# Nanobody substitutions against an Amycolatopsis I36 peptidase inhibitor

A phenylalanine sat on a helix of the target, conspicuous at a site rich in charged and polar side chains. The protein was an Amycolatopsis member of peptidase inhibitor family I36, and the binder was a nanobody. All structures and binding effects here were computed, and none was tested experimentally.

Target sequence: MFVMLLGTASLVAAPSTANADASCPYLRLCIWDGFNYNGAKEYLFECKLINIGEFGWSDRTKSFKNNQSPGTVATFFNWDGQKWVYLDRSVAPGFIPVVNFPIRTTDAIQVC

Starting nanobody: QVQLVESGGGLVRTGGSLRLSCAASGSISSIQSTKWYRQAPGLQREWIATIFSDGDTYYASSVEGRFTGSRENEETVYLYLNNLEPEDTAVYYCEVRYRGSKRSYWGQGTQVTVSS

This is the structural model for those sequences.
């Protein structure tokens, strides 16, 4: 009689830390709430419009790395109460340690 | 719950000044940003200013140099409107985003009318 024991593995959300890891894995779009890749970090990898406000990230983006396959376009949007408003776009690779002001207001990202 | 009240609008002559306020009550958490928009009849809503919690402020080019935003305290932000022109006539709205919140909050608007 064989008993397979699945160990209790807790899925740990990306650690909330005061010091962000500045790395961004290939095929990811990474956003930070501090300049120069500091502060909390979030990883985006699904090729769709992602409402980052659903994760509490609205108005928090201060730096980003678009480390998707070369030529991949990420597009940043703000919600103005009525519609998505285009802010800016990044063509991979795009590593921006200090975002332009409009990107600080991002509410959603079309990741690719 | 969270309520936002804009006030300070009114009728003013060209070249005049007004001070708008955005007062938030019923806070959920710390405020991440306060934004000002305006909408004139028949036009789309226009962003005009953002005041972030870290003190940074930004303005649309149409108002830069004439409008100034400042945070009075955790609940209240002012927008100083100087050198007003008839083209500034609109309903002015504030929007507040709380840190970690899934939504933004909007006031009902305050009317600014600039006569020539």
């Amino acid at each position: 009689m064989f008993v397979m024991l699945l160990g209790t593995a807790s899925l740990v959300a990306a650690p909330s830390t005061a010091n962000a890891d500045a790395s961004c894995p290939y095929l990811r779009l990474c956003i930070w709430d501090g300049f120069n890749y500091n502060g909390a970090k979030e990883y985006l990898f699904e090729c769709k419009l992602i409402n980052i406000g659903e994760f509490g990230w609205s108005d928090r983006t201060k730096s980003f790395k678009n480390n998707q396959s070369p030529g991949t376009v990420a597009t940043f949007f703000n919600w103005d109460g009525q519609k998505w408003v285009y802010l800016d776009r990044s063509v991979a690779p795009g590593f921006i340690p200090v975002v332009n002001f409009p990107i600080r207001t991002t509410d959603a990202i079309q990741v690719c | 719950q969270v309520q936002l009240v804009e006030s300070g609008g009114g009728l003013v002559r060209t070249g005049g000044s007004l001070r708008l306020s955005c007062a938030a009550s019923g806070s959920i958490s710390s405020i991440q940003s306060t934004k000002w928009y305006r909408q004139a009849p028949g036009l789309q809503r226009e962003w005009i200013a953002t005041i972030f919690s870290d003190g940074d402020t930004y303005y649309a080019s149409s108002v830069e140099g004439r409008f100034t935003g400042s945070r009075e305290n955790e609940e209240t932000v002012y927008l100083y409107l100087n050198n007003l022109e008839p083209e500034d006539t609109a309903v002015y709205y504030c929007e507040v985003r709380y840190r970690g919140s899934k939504r933004s909050y909007w006031g009902q608007g305050t009317q600014v009318t600039v006569s020539s």

Numbering runs sequentially along each chain, without an antibody scheme. Each candidate was built on and compared with the baseline, the best design up to that point.

## p.Asp54Glu and p.Arg103Asn

With p.Asp54Glu in CDR2 and p.Arg103Asn in CDR3, the first candidate outperformed the starting nanobody in silico and became the baseline. The start had no reliable placement on the target, whereas Glu54 now formed a salt bridge with target Lys62. Asn103 made no consistent contact. Glutamate's extra reach may have helped, but neither substitution was tested alone.

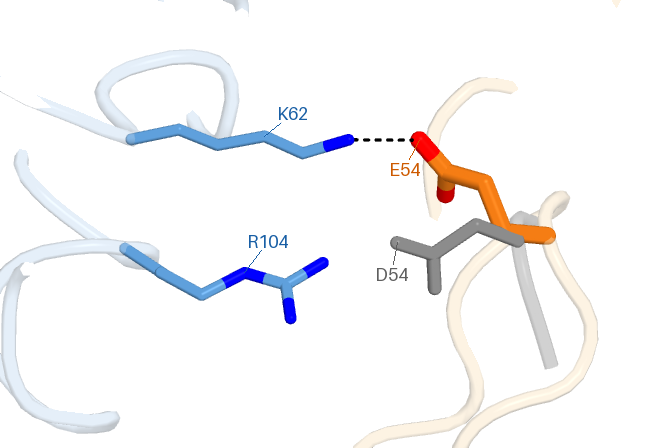
The p.Asp54Glu site, with the old side chain gray, the new one orange, and target Lys62 and Arg104 blue. These views use one predicted model apiece and draw its polar contacts as dashes; the description keeps to bonds found in a majority of the models.

## p.Gly100Ala

The CDR3 substitution p.Gly100Ala was expected to give a much weaker binder. Gly100 had only grazed target Gly56, yet alanine left the docking uncertain. Perhaps the loop needed glycine's backbone freedom or had no room for a side chain.

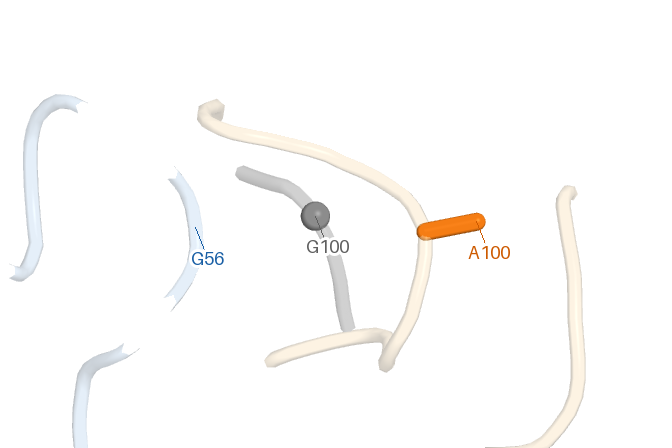
The p.Gly100Ala site beside target Gly56.

## p.Gln32Ile and p.Lys102Asn

Combining p.Gln32Ile in CDR1 with p.Lys102Asn in CDR3 was far superior by the score, and both were carried forward. Ile32 lay against target Asp59 and Arg60, as glutamine had. Asn102 kept lysine's packing against target Glu54 and added a main-chain hydrogen bond to the backbone of target Gly53, which may have anchored the loop.

Nearby, binder Arg97 gained packing against target Asp59 while binder Ser33 lost it, and Arg97 gave up its hydrogen bond to target Ser58. This comparison could not divide the credit between the substitutions.

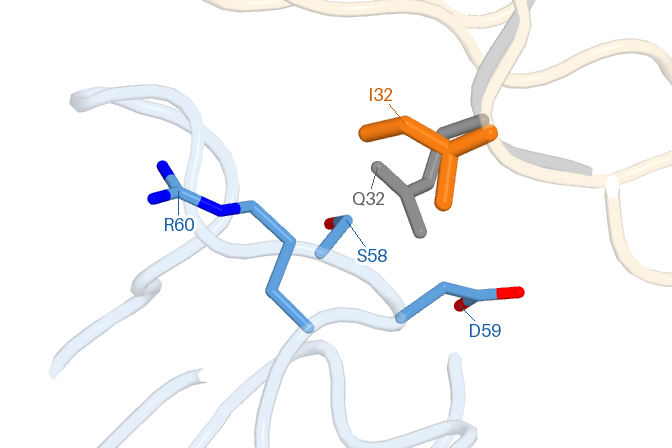
The p.Gln32Ile site with target Ser58, Asp59 and Arg60.

## p.Tyr58Val

In CDR2, p.Tyr58Val underperformed badly in silico. Tyr58 had rested against target Phe101 and hydrogen-bonded to target Arg104; with valine, no dependable complex emerged. The short, branched side chain lacked both ring and hydroxyl, and probably could replace neither interaction.

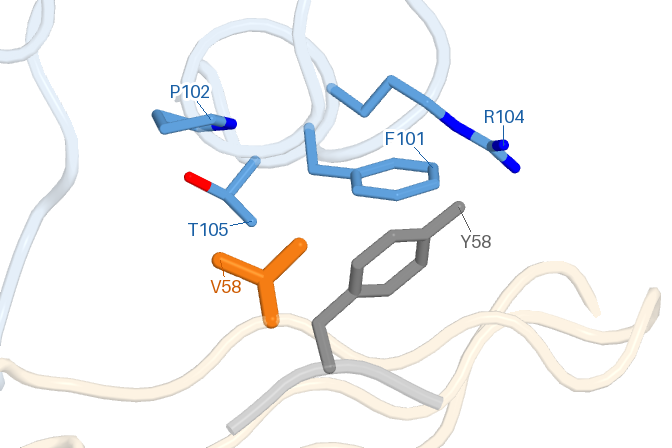
The p.Tyr58Val site with target Phe101, Pro102, Arg104 and Thr105.

## p.Ile32Asn and p.Ser101Tyr

The candidate carrying p.Ile32Asn in CDR1 and p.Ser101Tyr in CDR3 was expected to be a far weaker binder. In the baseline, Ile32 leaned on target Asp59 and Arg60, and Ser101 hydrogen-bonded to the backbone of target Glu54. The variant could not be placed reliably. Poorer packing by asparagine or crowding by tyrosine could have been responsible.

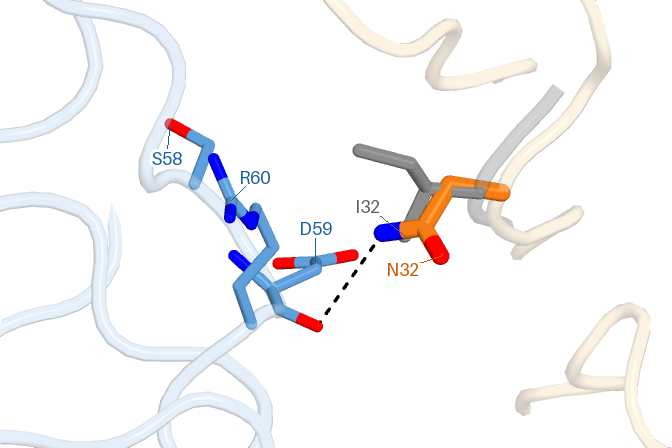
The p.Ile32Asn site with target Ser58, Asp59 and Arg60.

## p.Asp56Glu and p.Tyr58Trp

The CDR2 pair p.Asp56Glu and p.Tyr58Trp was greatly inferior by the score. Asp56 had formed a salt bridge with target Arg104, while Tyr58 engaged that arginine and target Phe101. Although charge and aromaticity were conserved, the binding mode became uncertain, suggesting that at least one position could not accommodate extra size.

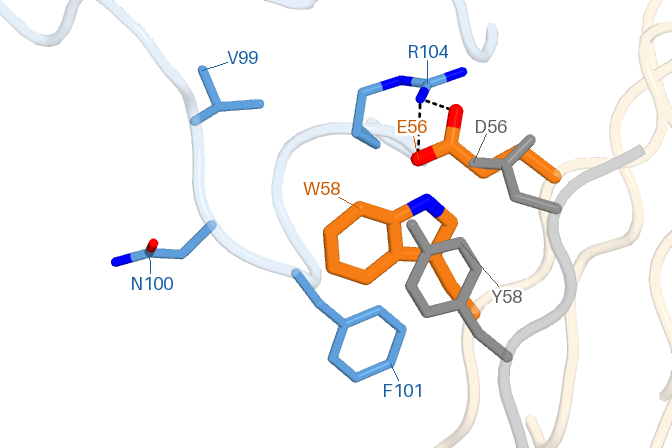
The p.Tyr58Trp and p.Asp56Glu sites with target Val99, Asn100, Phe101 and Arg104.

## p.Ser33Lys and p.Asn102Arg

Together, p.Ser33Lys in CDR1 and p.Asn102Arg in CDR3 underperformed by a wide margin in silico. Ser33 had hydrogen-bonded to target Asp59, and Asn102 had met target Gly53 and Glu54. Positive charges might seem suited to those acids, but no convincing complex formed, possibly because the long side chains did not fit.

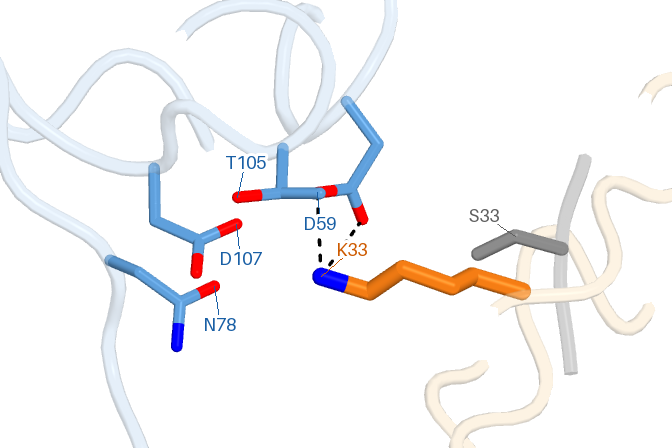
The p.Ser33Lys site with target Asp59, Asn78, Thr105 and Asp107.

## p.Tyr58Met

A much weaker binder was predicted for p.Tyr58Met. Tyrosine's contacts with target Phe101 and Arg104 again gave way to uncertain docking. Methionine is flexible and hydrophobic, so those qualities alone apparently could not replace the phenolic ring.

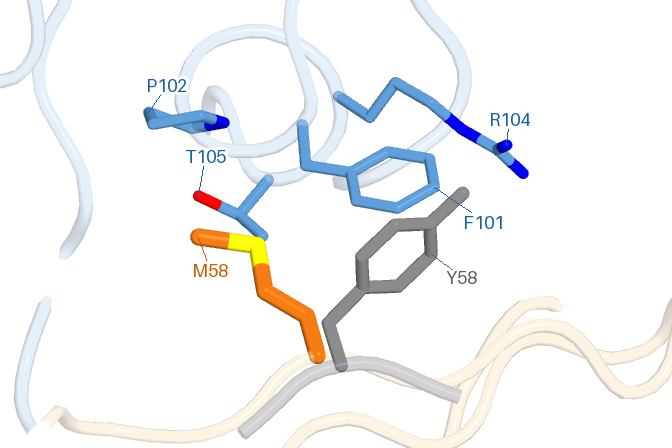
The p.Tyr58Met site with target Phe101, Pro102, Arg104 and Thr105.

## p.Arg97Ser and p.Asn102Phe

By the score, the CDR3 combination of p.Arg97Ser and p.Asn102Phe was far inferior. Arg97 had formed salt bridges with target Asp59 and Asp107 and hydrogen-bonded to the backbone of target Trp79, while Asn102 held target Gly53 and Glu54. The candidate had no trustworthy pose. Serine lacked arginine's charge and reach, a plausible cause, though phenylalanine may also have interfered.

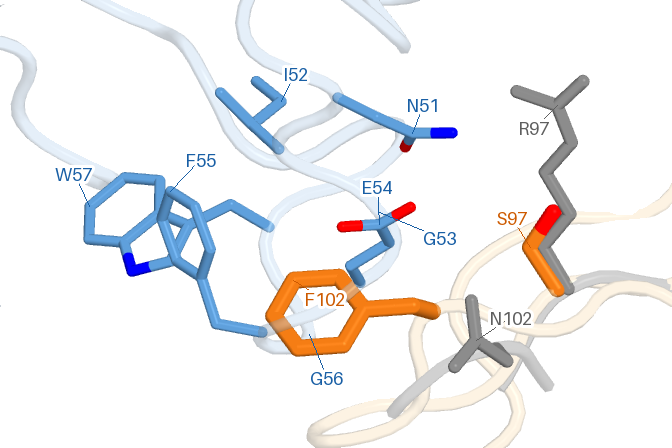
The p.Arg97Ser and p.Asn102Phe variant laid onto the earlier pose, with target residues Asn51 through Trp57.

## p.Ser101Ala

The CDR3 substitution p.Ser101Ala was expected to make a stronger binder and entered the baseline. Serine's hydrogen bond to the backbone of target Glu54 was exchanged for alanine's packing against target Phe55. A methyl group beside that aromatic residue may have been worth more than a hydroxyl that had to shed water to bond.

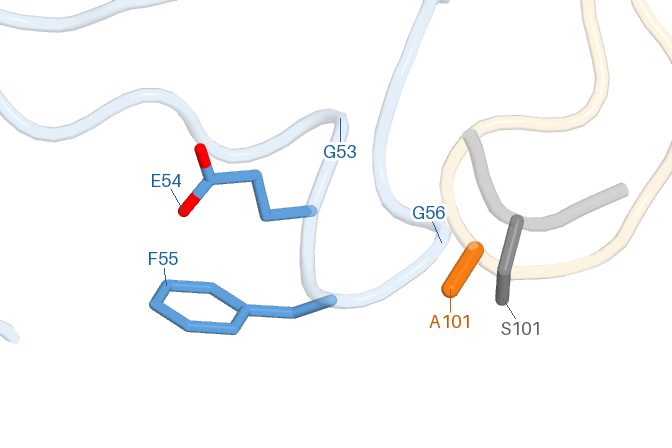
The p.Ser101Ala site with target Gly53, Glu54, Phe55 and Gly56.

## p.Asn102Lys

Restoring the original lysine through p.Asn102Lys underperformed in silico. Lys102 still lay against target Glu54 and even gained a salt bridge to it, but the backbone hydrogen bond to target Gly53 disappeared. Binder Arg97 picked up contacts with target Ser58 while losing its salt bridge to target Asp59 and hydrogen bonds to target Asn78 and Trp79.

The new ion pair apparently did not repay those losses. This reversal also suggested that Asn102 had contributed to the earlier gain.

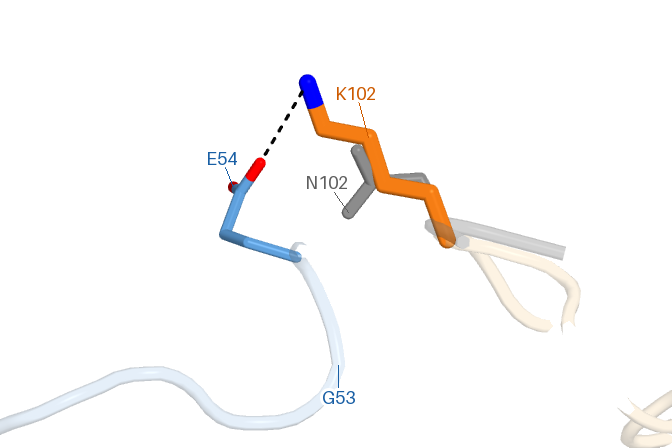
The p.Asn102Lys site with target Gly53 and Glu54.

## p.Phe52Trp and p.Asn102Lys

Pairing p.Phe52Trp in CDR2 with p.Asn102Lys was markedly inferior by the score. Phe52 had nestled against target Phe101 and Arg104, and Asn102 had bonded to target Gly53; now the nanobody had no reliable orientation. Because lysine alone had cost less, the bulky indole probably added to the damage.

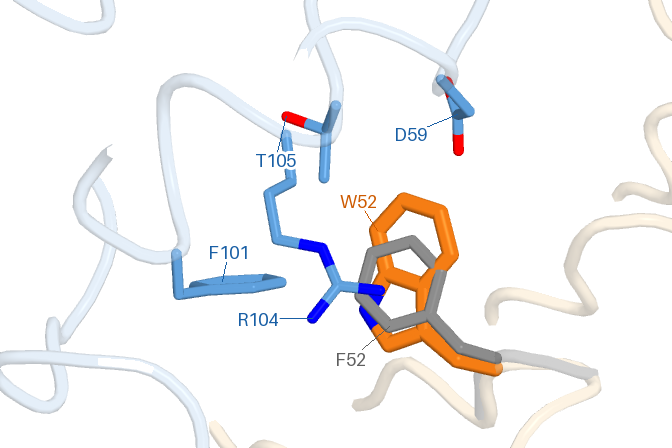
The p.Phe52Trp site, with the variant laid onto the earlier pose beside target Asp59, Phe101, Arg104 and Thr105.

## p.Phe52Tyr

The p.Phe52Tyr candidate was expected to be a far weaker binder. Merely adding a hydroxyl to the ring that met target Phe101 and Arg104 left the complex poorly defined. That spot may have offered neither space nor a polar partner for it.

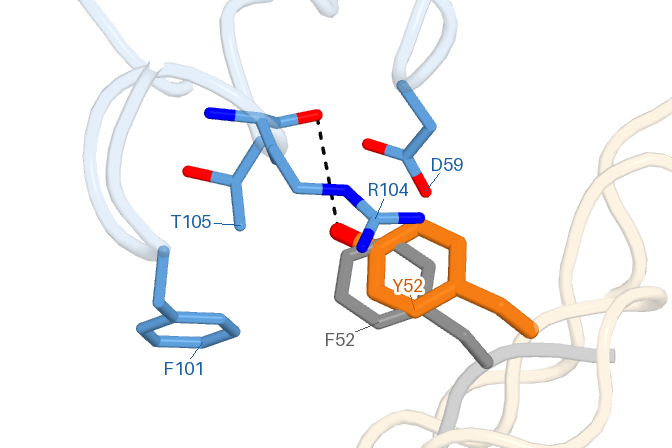
The p.Phe52Tyr site with target Asp59, Phe101, Arg104 and Thr105.

## p.Phe52Asp and p.Arg99Trp

With p.Phe52Asp in CDR2 and p.Arg99Trp in CDR3, the nanobody underperformed severely in silico. Replacing Arg99 removed a positive charge close to target Arg60, but replacing Phe52 removed the ring against target Phe101 and Arg104. No credible docking remained, and any benefit from easing the repulsion could not be seen.

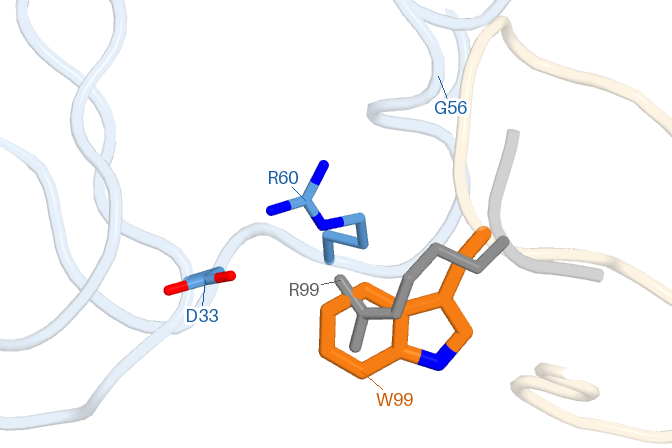
The p.Arg99Trp site, with the variant laid onto the earlier pose beside target Asp33, Gly56 and Arg60.

## p.Tyr59Phe and p.Asn102Arg

The candidate with p.Tyr59Phe in CDR2 and p.Asn102Arg was far inferior by the score. Neither ring at binder position 59 touched the target consistently. Arg102 stayed against target Glu54 but, like lysine, lost the backbone bond to target Gly53.

Binder Arg97 also lost its salt bridge to target Asp59 and hydrogen bond to target Asn78, and framework Arg45 lost its bond to the backbone of target Asp80. The resemblance to the lysine result implicated Arg102, without clearing Phe59.

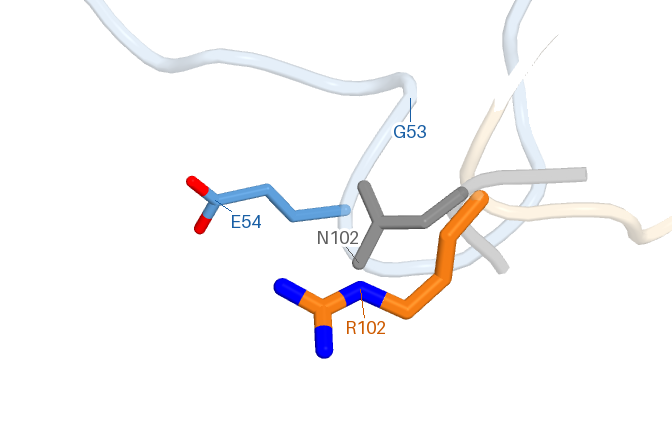
The p.Asn102Arg site with target Gly53 and Glu54.

## p.Gly100Arg

The CDR3 substitution p.Gly100Arg was predicted to give a much weaker binder. Glycine had brushed target Gly53 and Gly56, whereas arginine found no lasting partner, and binder Arg45 lost its hydrogen bond to the backbone of target Asp80. As with alanine, adding a side chain may have disturbed the loop's fit.

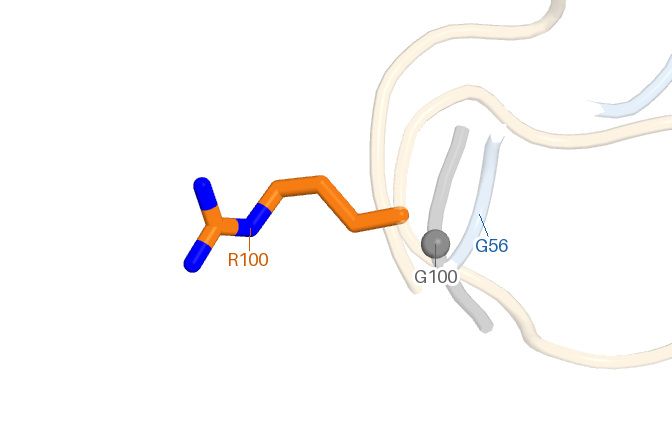
The p.Gly100Arg site beside target Gly56.

## The resulting design and what the predictions favored

The best design carried p.Gln32Ile, p.Asp54Glu, p.Ser101Ala, p.Lys102Asn and p.Arg103Asn. It far outperformed the start in silico and had a confidently modeled interface.

Final nanobody: QVQLVESGGGLVRTGGSLRLSCAASGSISSIISTKWYRQAPGLQREWIATIFSEGDTYYASSVEGRFTGSRENEETVYLYLNNLEPEDTAVYYCEVRYRGANNSYWGQGTQVTVSS

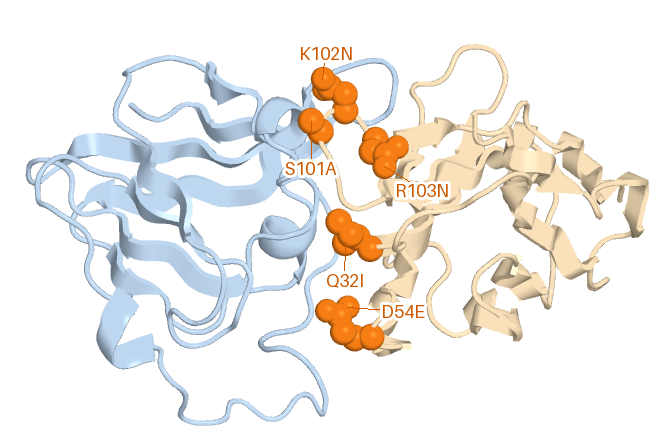
The whole final complex, with the target pale blue, the binder pale orange, and side chains differing from the start as orange spheres.

Around target Phe101, the predictions favored close packing by binder Trp47, Thr50, Phe52 and Tyr58, with phenylalanine preferred at 52 and tyrosine at 58. Beside that cluster, acids suited the target's basic residues: binder Glu54 paired with target Lys62 and Arg104, and binder Asp56 with the same arginine.

Target Asp59 was served by packing from binder Ile32, a hydrogen bond from the small Ser33, and the positive charges of Lys35 and Arg97, the latter also reaching target Asp107. Framework Tyr37, Gln39, Arg45 and Trp106 supplied hydrogen bonds and packing along the target stretch from Asn78 to Gln82.

In CDR3, the predictions favored compact residues: glycine at 100, alanine at 101 against target Phe55, and asparagine at 102 with its backbone bonded to target Gly53. They argued against altering the rings at binder positions 52 and 58, adding a side chain at 100, or placing a long basic residue at 102, even with a target acid within reach.